A binder to this site on the aryl-sulfate sulfotransferase from Stappiaceae had to reconcile two kinds of chemistry. A small patch of valine, alanine and serine at the end of a helix lay among glutamates and arginines, whose charges are costly to bury without partners.

The target sequence was: MSLKKRSLTLHGHRTSLALEPEFWAALEEIAVSRAMSLAAFIASIDDGRDPESALSSAVRVTVLEHYRSRAKSDDG

The starting nanobody was: QLQLVESGGGLVQAGGSLRLSCTASGSTYVMGWFRQGPGKEREFVAVIFVESGRIYYVDSVKGRFTISRDNAKNTLYLQMNSLKSEDTAVYYCAAGESEDGPGFYWGKGTRVTVSS

A model of the two together, with the target as the first chain:
């Protein structure tokens, strides 16, 4: 599966991010479940990440933790 | 500004069915339903992405609720079957205009009460 590069406006700045299509779909699902735009959700991840980690890594880890939490219990 | 008008709420017995509708005044990227039960925080129920047709449900409604959309009428539906008392809530239509936008617009809500 090749990476898909998308550009989003994060806090007023154009940012490019390349992720697998499966991760883009997961981000969209999580964002809407929290009533957030995709850009707003990714901006929140960017705000909380370790400055030494890449945004793509922080995004993938966030997706992983979201679904790992669901597997241990209902969101509830 | 995008406006959302819900209808179809009411009182229904457990095991019964109800269909909610929501009409949007303009273009949407994503539309969905949230609900807020007595003493609870607002929670996600279901969403549909307009162009792709991708659909997501909260686990507690999978197999019982069906979200759908009529593109010509710009109308979102939620078919609720096998209703349970824990489905009692105010149901809100929500929509986003774009993935870059400031967030979601909300309807005023429609009340669903499921009696035992």
């Amino acid at each position: 599966m090749s990476l898909k590069k998308r550009s989003l406006t994060l806090h007023g700045h154009r940012t490019s991010l390349a992720l697998e299509p499966e991760f883009w779909a997961a981000l969209e699902e999580i964002a809407v479940s929290r009533a957030m735009s995709l850009a707003a959700f990714i901006a929140s991840i960017d705000d909380g990440r370790d400055p030494e980690s890449a945004l793509s890594s922080a995004v993938r880890v966030t997706v992983l933790e979201h679904y790992r939490s669901r597997a241990k219990s209902d969101d509830g | 500004q995008l406006q959302l008008v819900e209808s179809g709420g009411g009182l229904v017995q457990a095991g019964g069915s109800l269909r909610l509708s929501c009409t949007a005044s303009g273009s949407t990227y994503v539309m969905g339903w949230f609900r807020q039960g007595p003493g609870k925080e607002r929670e996600f129920v279901a969403v549909i992405f307009v162009e792709s047709g991708r659909i997501y449900y909260v686990d507690s409604v999978k197999g019982r609720f069906t979200i759908s959309r009529d593109n010509a009428k710009n109308t979102l539906y939620l078919q609720m079957n096998s209703l349970k008392s824990e489905d009692t809530a105010v149901y809100y239509c929500a929509a986003g205009e774009s993935e870059d936008g400031p967030g979601f617009y909300w309807g005023k809500g429609t009340r669903v009460t499921v009696s035992s």

All structures and binding outcomes here came from computation, not experiment. Numbering runs sequentially along each chain and follows no antibody scheme.

At the outset, the binder's Phe34, Phe44, Val47, Phe49, Phe104 and Trp106 covered the target's Val32, Ser33 and Ala35. Around them, binder Arg54, Asp59, Glu99 and Asp100 formed salt bridges with target Glu28, Arg70, Arg6 and Arg14, respectively. This nanobody was the first working design.

Under Y29R/E99W/F104Y, interaction with the target was predicted to be strongly disfavoured. Binder Tyr29 had hydrogen-bonded to target Glu28, Glu99 had paired with target Arg6, and Phe104 had rested on target Val32 and Ala35. The variant could not be placed reliably. Trading an acid for a bulky indole beside an arginine may have hurt, but no single mutation could be blamed, and none was kept.

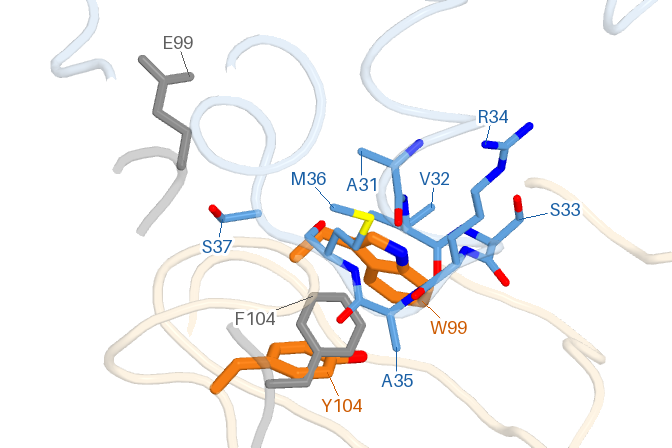
E99W and F104Y are overlaid on the earlier pose near target Ala31 to Ser37, with old side chains gray, new ones orange and target residues blue. The close-ups each come from a single predicted structure, whose polar contacts are dashed; a bond that most other predictions lack is treated as absent in the text.

The V47I variant was a worse predicted binder than the working design and was dropped. Both side chains lay against target Val32. Isoleucine adds one carbon but found no new partner, which suggested that valine already filled the available space.

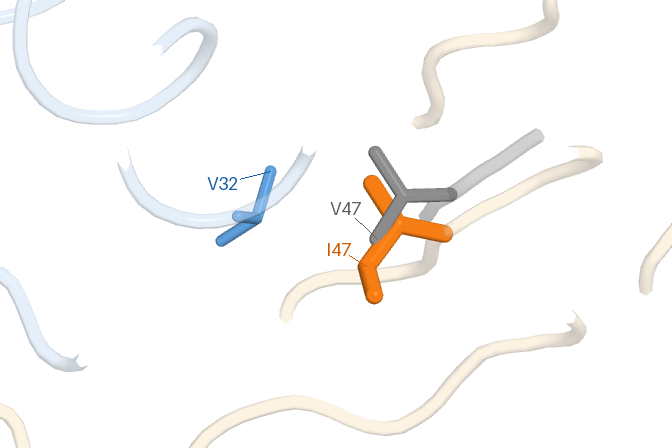
V47I is shown beside target Val32.

Given E97T, the binder was expected to bind better, and this became the working design. Neither residue at position 97 made lasting contact with the target. Elsewhere, binder Tyr56 gained packing and a hydrogen bond with target Glu28, and binder Glu99 no longer sat near that like charge. The benefit was probably indirect, perhaps from easing repulsion within the binder's acidic loop.

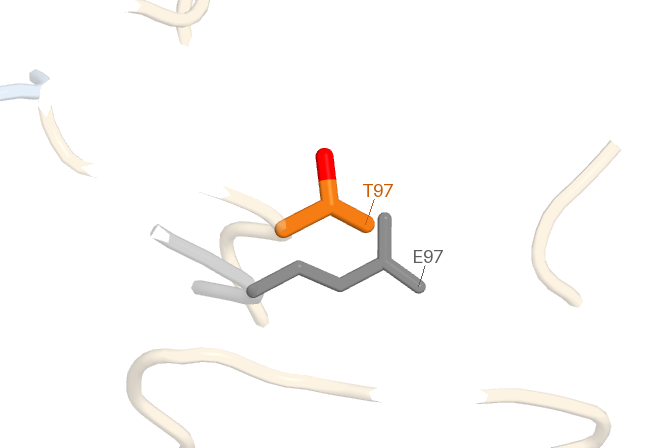
E97T is shown with no target residue near enough to draw.

Per the model, Y56H/S98E severely impaired recognition and was discarded. Binder Tyr56 had leaned on target Glu28 and Glu29, hydrogen-bonding to the former, while Ser98 had only grazed target Ser37. No dependable complex emerged. Histidine may have lacked tyrosine's reach, although its effect could not be separated from that of the added glutamate.

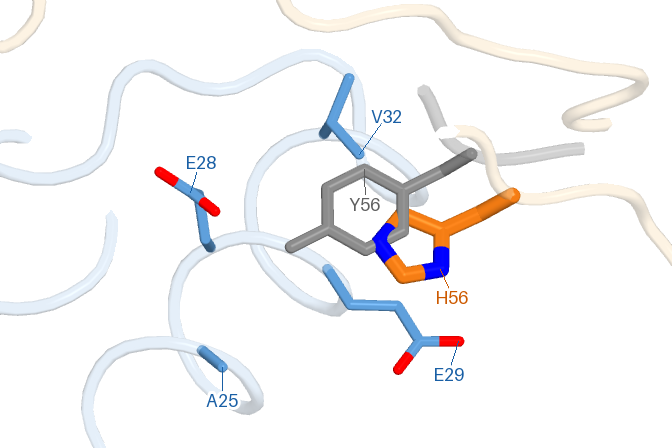
Y56H is shown with target Ala25, Glu28, Glu29 and Val32.

With E99S/G101L/G103S in place, predicted binding fell steeply, so the working design stood. Binder Glu99 had engaged target Arg6, Leu8 and Ala39, the Gly101 backbone had hydrogen-bonded to target Ser37, and Gly103 had brushed target Ala35 and Ser37. Removing a charge and two flexible glycines together may have reshaped the loop, but there was no trustworthy pose to inspect.

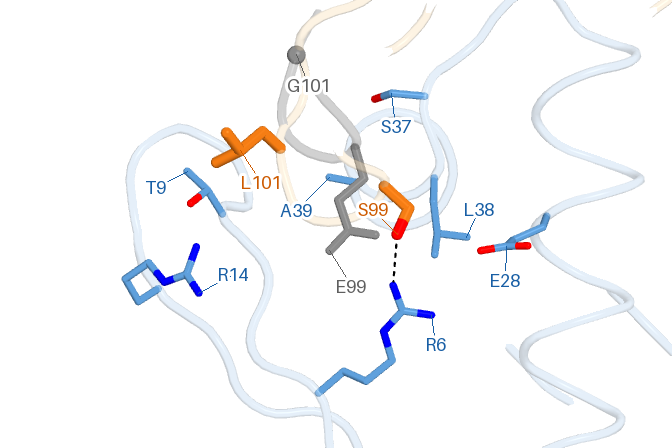
E99S and G101L are shown near target Arg6, Ser37, Leu38 and Ala39.

For G96L/E99P, modelled binding held about level. Binder Pro99 gave up the salt bridge to target Arg6, but made backbone hydrogen bonds with target Leu38 and Ala39 and packed against Leu38. Binder Leu96 reached target Ser37, which glycine had not, and binder Tyr29 replaced Tyr56 in bonding to target Glu28. Gains apparently offset losses, making that salt bridge look dispensable. Neither mutation was carried forward.

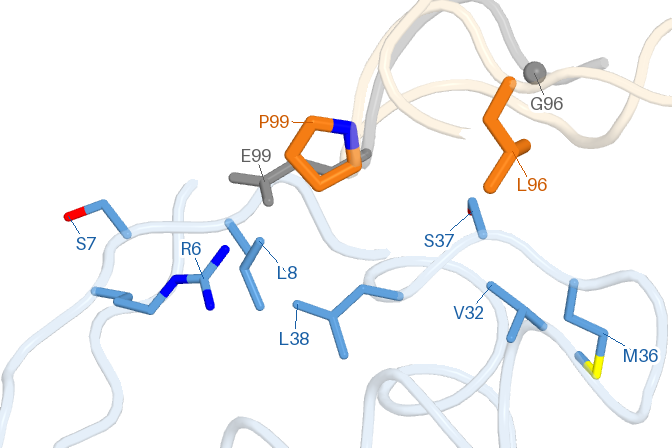
E99P and G96L are shown near target Arg6, Leu8, Ser37 and Leu38.

Under V30Y/R54M, the computed interaction was disfavoured, and the pair was set aside. Binder Met54 lost arginine's salt bridge to target Glu28 and found no steady substitute, while binder Tyr56 also let go of that glutamate. Binder Val30 had skimmed target Val32, and the larger Tyr30 merely skimmed target Met36 and Ser37. The missing positive charge was a plausible cause, though not an isolated one.

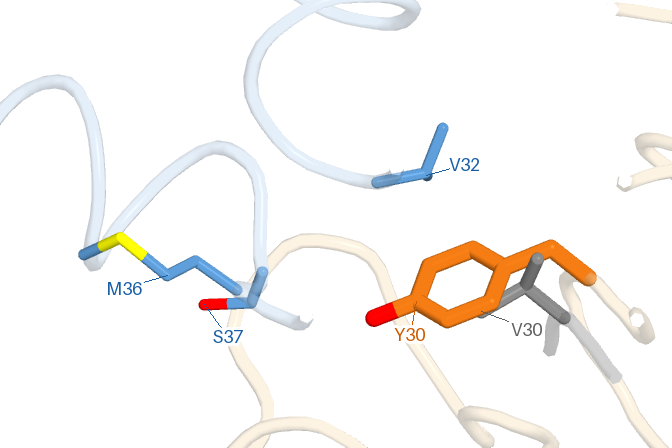
V30Y is shown with target Val32, Met36 and Ser37.

The D100A/G103T/F104M variant was modelled as a far worse binder than the working design and was rejected. Binder Asp100 had bonded to the backbone of target Thr9 and paired with target Arg14, neither of which alanine's methyl group can do. Binder Phe104 had covered target Val32 and Ala35, with Gly103 at the fringe. The new geometry was uncertain, but polar anchoring and aromatic packing may both have suffered.

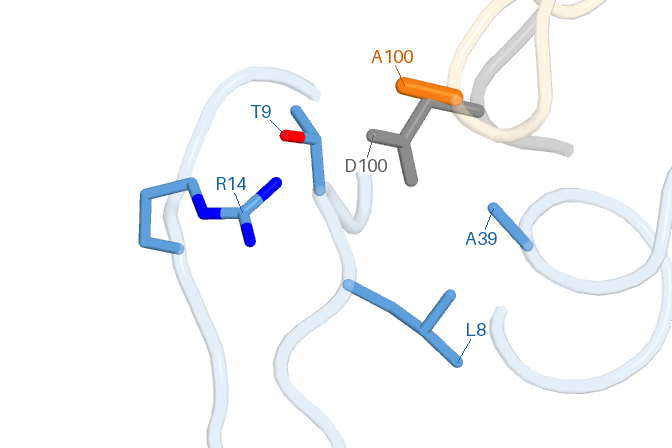
D100A is overlaid on the earlier pose near target Leu8, Thr9, Arg14 and Ala39.

Given R54A/D100I, the binder was expected to bind far worse, and neither mutation was kept. Nonpolar side chains replaced the partners of target Glu28 and Arg14, and no convincing pose was found. Losing salt bridges on two separate parts of the site probably removed much of what oriented the binder.

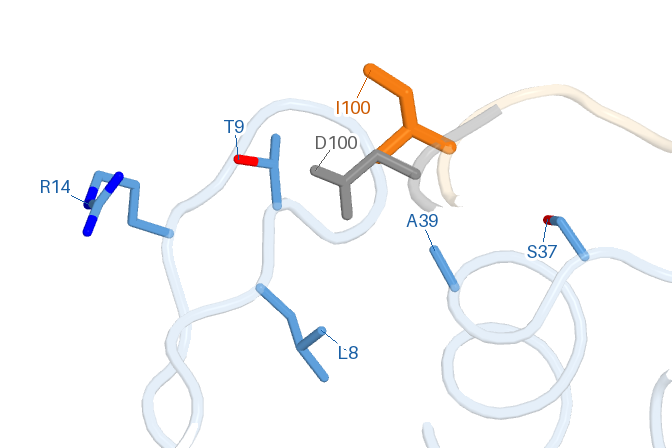
D100I is shown with target Leu8, Thr9, Arg14, Ser37 and Ala39.

Per the model, V30I/F49L impaired recognition, leaving the working design unchanged. Binder Ile30 sat more fully against target Val32 than valine had, but Leu49 lost phenylalanine's contact with that residue and retained only target Glu28. Binder Glu99 also came near that like charge and left target Leu8. The broad ring seemed better suited to spanning two turns of the target helix.

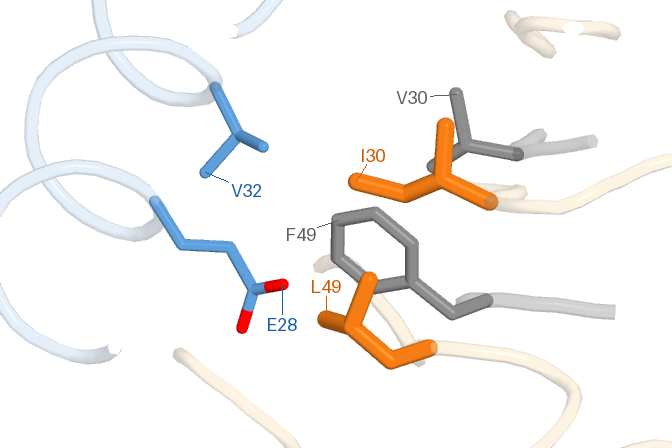
F49L and V30I are shown with target Glu28 and Val32.

With G101L alone in place, predicted binding fell, and the variant was not adopted. Binder Leu101 preserved the backbone hydrogen bond to target Ser37, but its side chain found nothing to rest on. Binder Glu99 gained a backbone bond to the same serine but lost target Leu8, and binder Phe104 lost target Val32. In this loop, the extra bulk apparently disturbed its neighbours for little return.

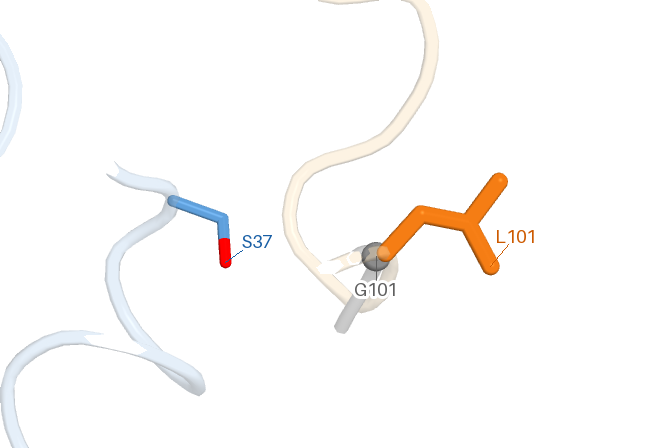
G101L is shown beside target Ser37.

In the case of V50L, computed binding was essentially unchanged, and valine stayed. Neither side chain engaged the target consistently, so this conservative swap presumably had little to act on.

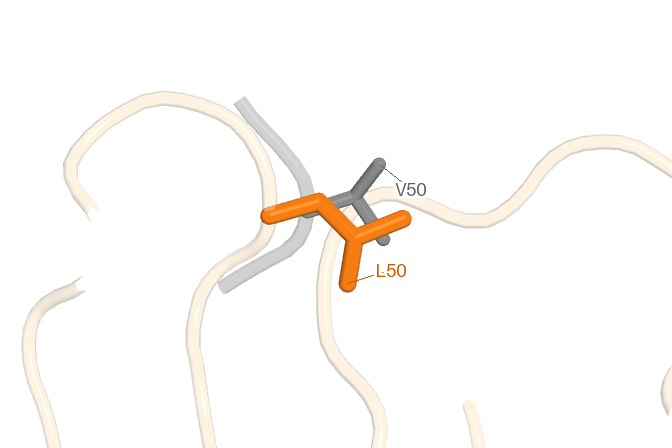
V50L is shown with no target residue in drawing range.

Under S98D/G101L/P102S, interaction was predicted to be favoured, and all three mutations entered the working design. The binder shifted, and position 101 exchanged its backbone hydrogen bond for packing against target Val32 and Ser37. Binder Asp98 lost serine's faint contact with target Ser37, while Ser102 picked one up. Binder Tyr29 took over target Glu28 from Tyr56, Val30 settled onto target Val32, and Glu99 lost its salt bridge to target Arg6.

Since leucine alone had been unfavourable, its value evidently depended on one or both of the accompanying mutations. Removing the rigid proline may have let the loop turn it toward the nonpolar patch.

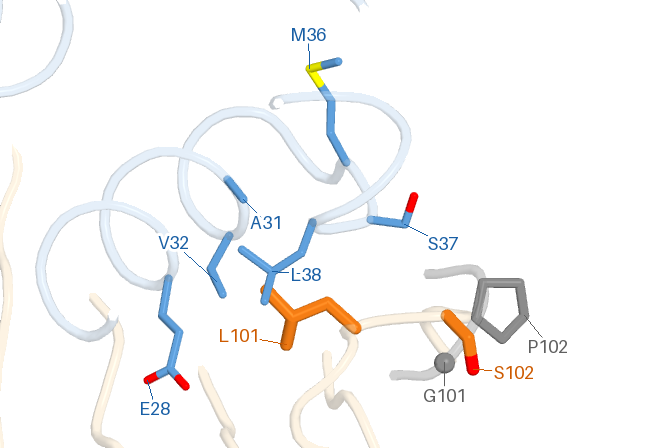
G101L and P102S are shown near target Ala31, Val32 and Ser37, with the old binder overlaid on the new pose.

The Y29I/Y56L/F104N variant was a far worse predicted binder than the working design and was abandoned. Binder Tyr29 had hydrogen-bonded to target Glu28, Tyr56 had done so to target His66 and Arg70, and Phe104 had covered target Val32, Ala35 and Met36. No reliable pose remained. The mutations probably inverted the needed chemistry, putting hydrocarbons at polar contacts and an amide on the nonpolar patch.

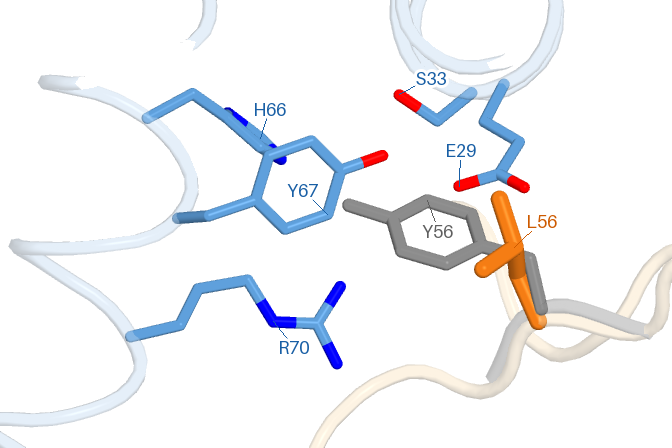
Y56L is overlaid on the earlier pose near target Glu29, Ser33, His66, Tyr67 and Arg70.

Given R54S/Y56G, the binder was expected to bind much worse, so both original residues stayed. Binder Arg54 had bridged target Glu28 and Glu29, and Tyr56 had spanned target Glu29, Ser33, His66 and Arg70. Their small replacements made only glancing contacts. In the shifted pose, binder Leu101 reached target Arg6, but Phe34 and Phe44 left target Ser33, and Tyr29 lost its bond to target Glu28. Together, the two long side chains seemed to brace the wider interface.

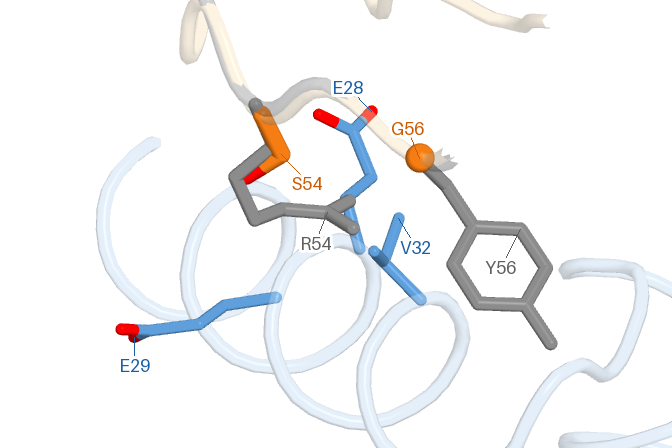
Y56G and R54S are shown near target Glu28, Glu29 and Val32, with the old binder overlaid on the new pose.

Per the model, G96S/G103S enhanced recognition, and both mutations joined the working design. Neither position touched the target steadily before or after, so contacts did not explain the gain. Serine allows fewer backbone conformations than glycine and may have steadied the loop.

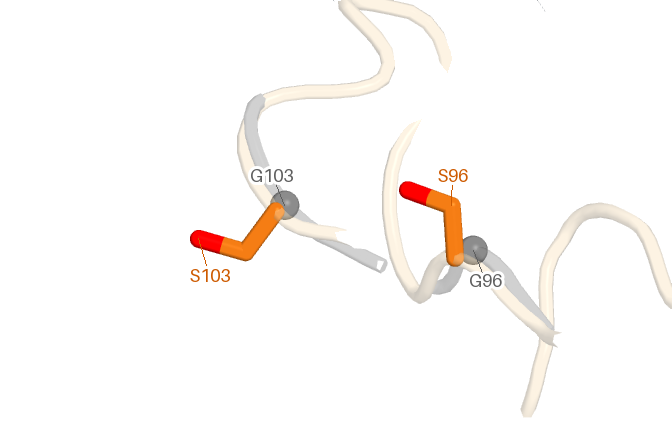
G96S and G103S are shown with no target residue close enough to include.

With I55T/S96L/L101G in place, modelled binding fell sharply, and the variant was discarded. Binder Gly101 regained its backbone bond to target Ser37 but surrendered leucine's packing on target Ala31, Val32 and Ser37. Binder Leu96 newly touched target Ser37, and position 55 remained out of contact. Bonds to target Arg6 and Thr9 returned, while binder Tyr29, Phe34 and Tyr56 lost contacts with target Glu28, Ser33 and His66, respectively. Losing Leu101 was a likely contributor, though it was not tested alone in this loop.

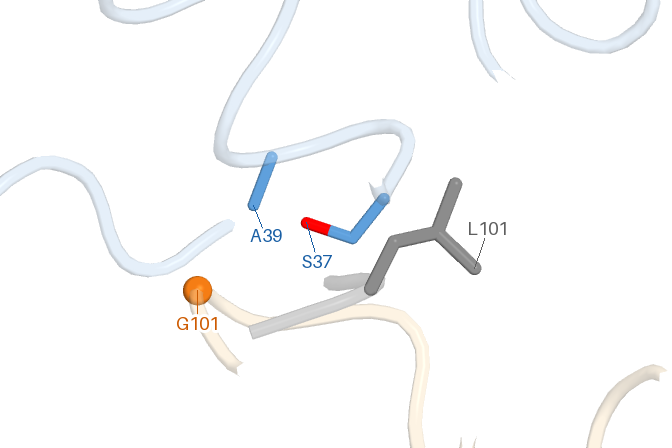
L101G is shown near target Ser37 and Ala39, with the old binder overlaid on the new pose.

The best design overall carried G96S/E97T/S98D/G101L/P102S/G103S and was predicted to bind far better than the start, with a confidently modelled interface. Its sequence was: QLQLVESGGGLVQAGGSLRLSCTASGSTYVMGWFRQGPGKEREFVAVIFVESGRIYYVDSVKGRFTISRDNAKNTLYLQMNSLKSEDTAVYYCAASTDEDLSSFYWGKGTRVTVSS

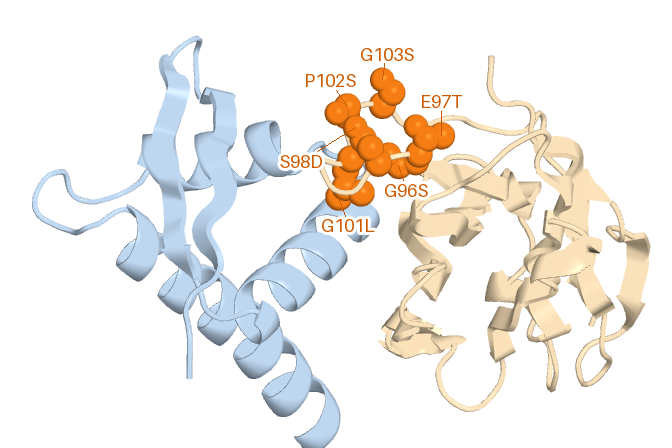
The whole final complex is shown with the target pale blue, the binder pale orange and side chains that differ from the start as orange spheres.

Taken together, the predictions favoured a closely fitted nonpolar cover over target Val32, Ser33 and Ala35. The binder supplied it with aromatic rings at 34, 44, 49, 104 and 106 and valines at 30 and 47. Leucine at 101 joined that cover when accompanied by Asp98 and Ser102, and the loop also benefited from threonine at 97 and the serine pair at 96 and 103, all without steady target contact.

Around this centre, the predictions favoured long polar side chains: binder Arg54 against target Glu28 and Glu29, Tyr29 bonding to target Glu28, and Tyr56 reaching target His66 and Arg70. Binder Asp59 paired with target Arg70, and Asp100 ended up paired with target Arg6, whereas the charge at 99 appeared more negotiable. The changes to avoid, as far as mostly combined mutations could show, were enlarging Val47, stripping the charge from 54 or 100, removing the rings at 29, 49, 56 or 104, and adding bulk at 101 without adjusting the loop around it.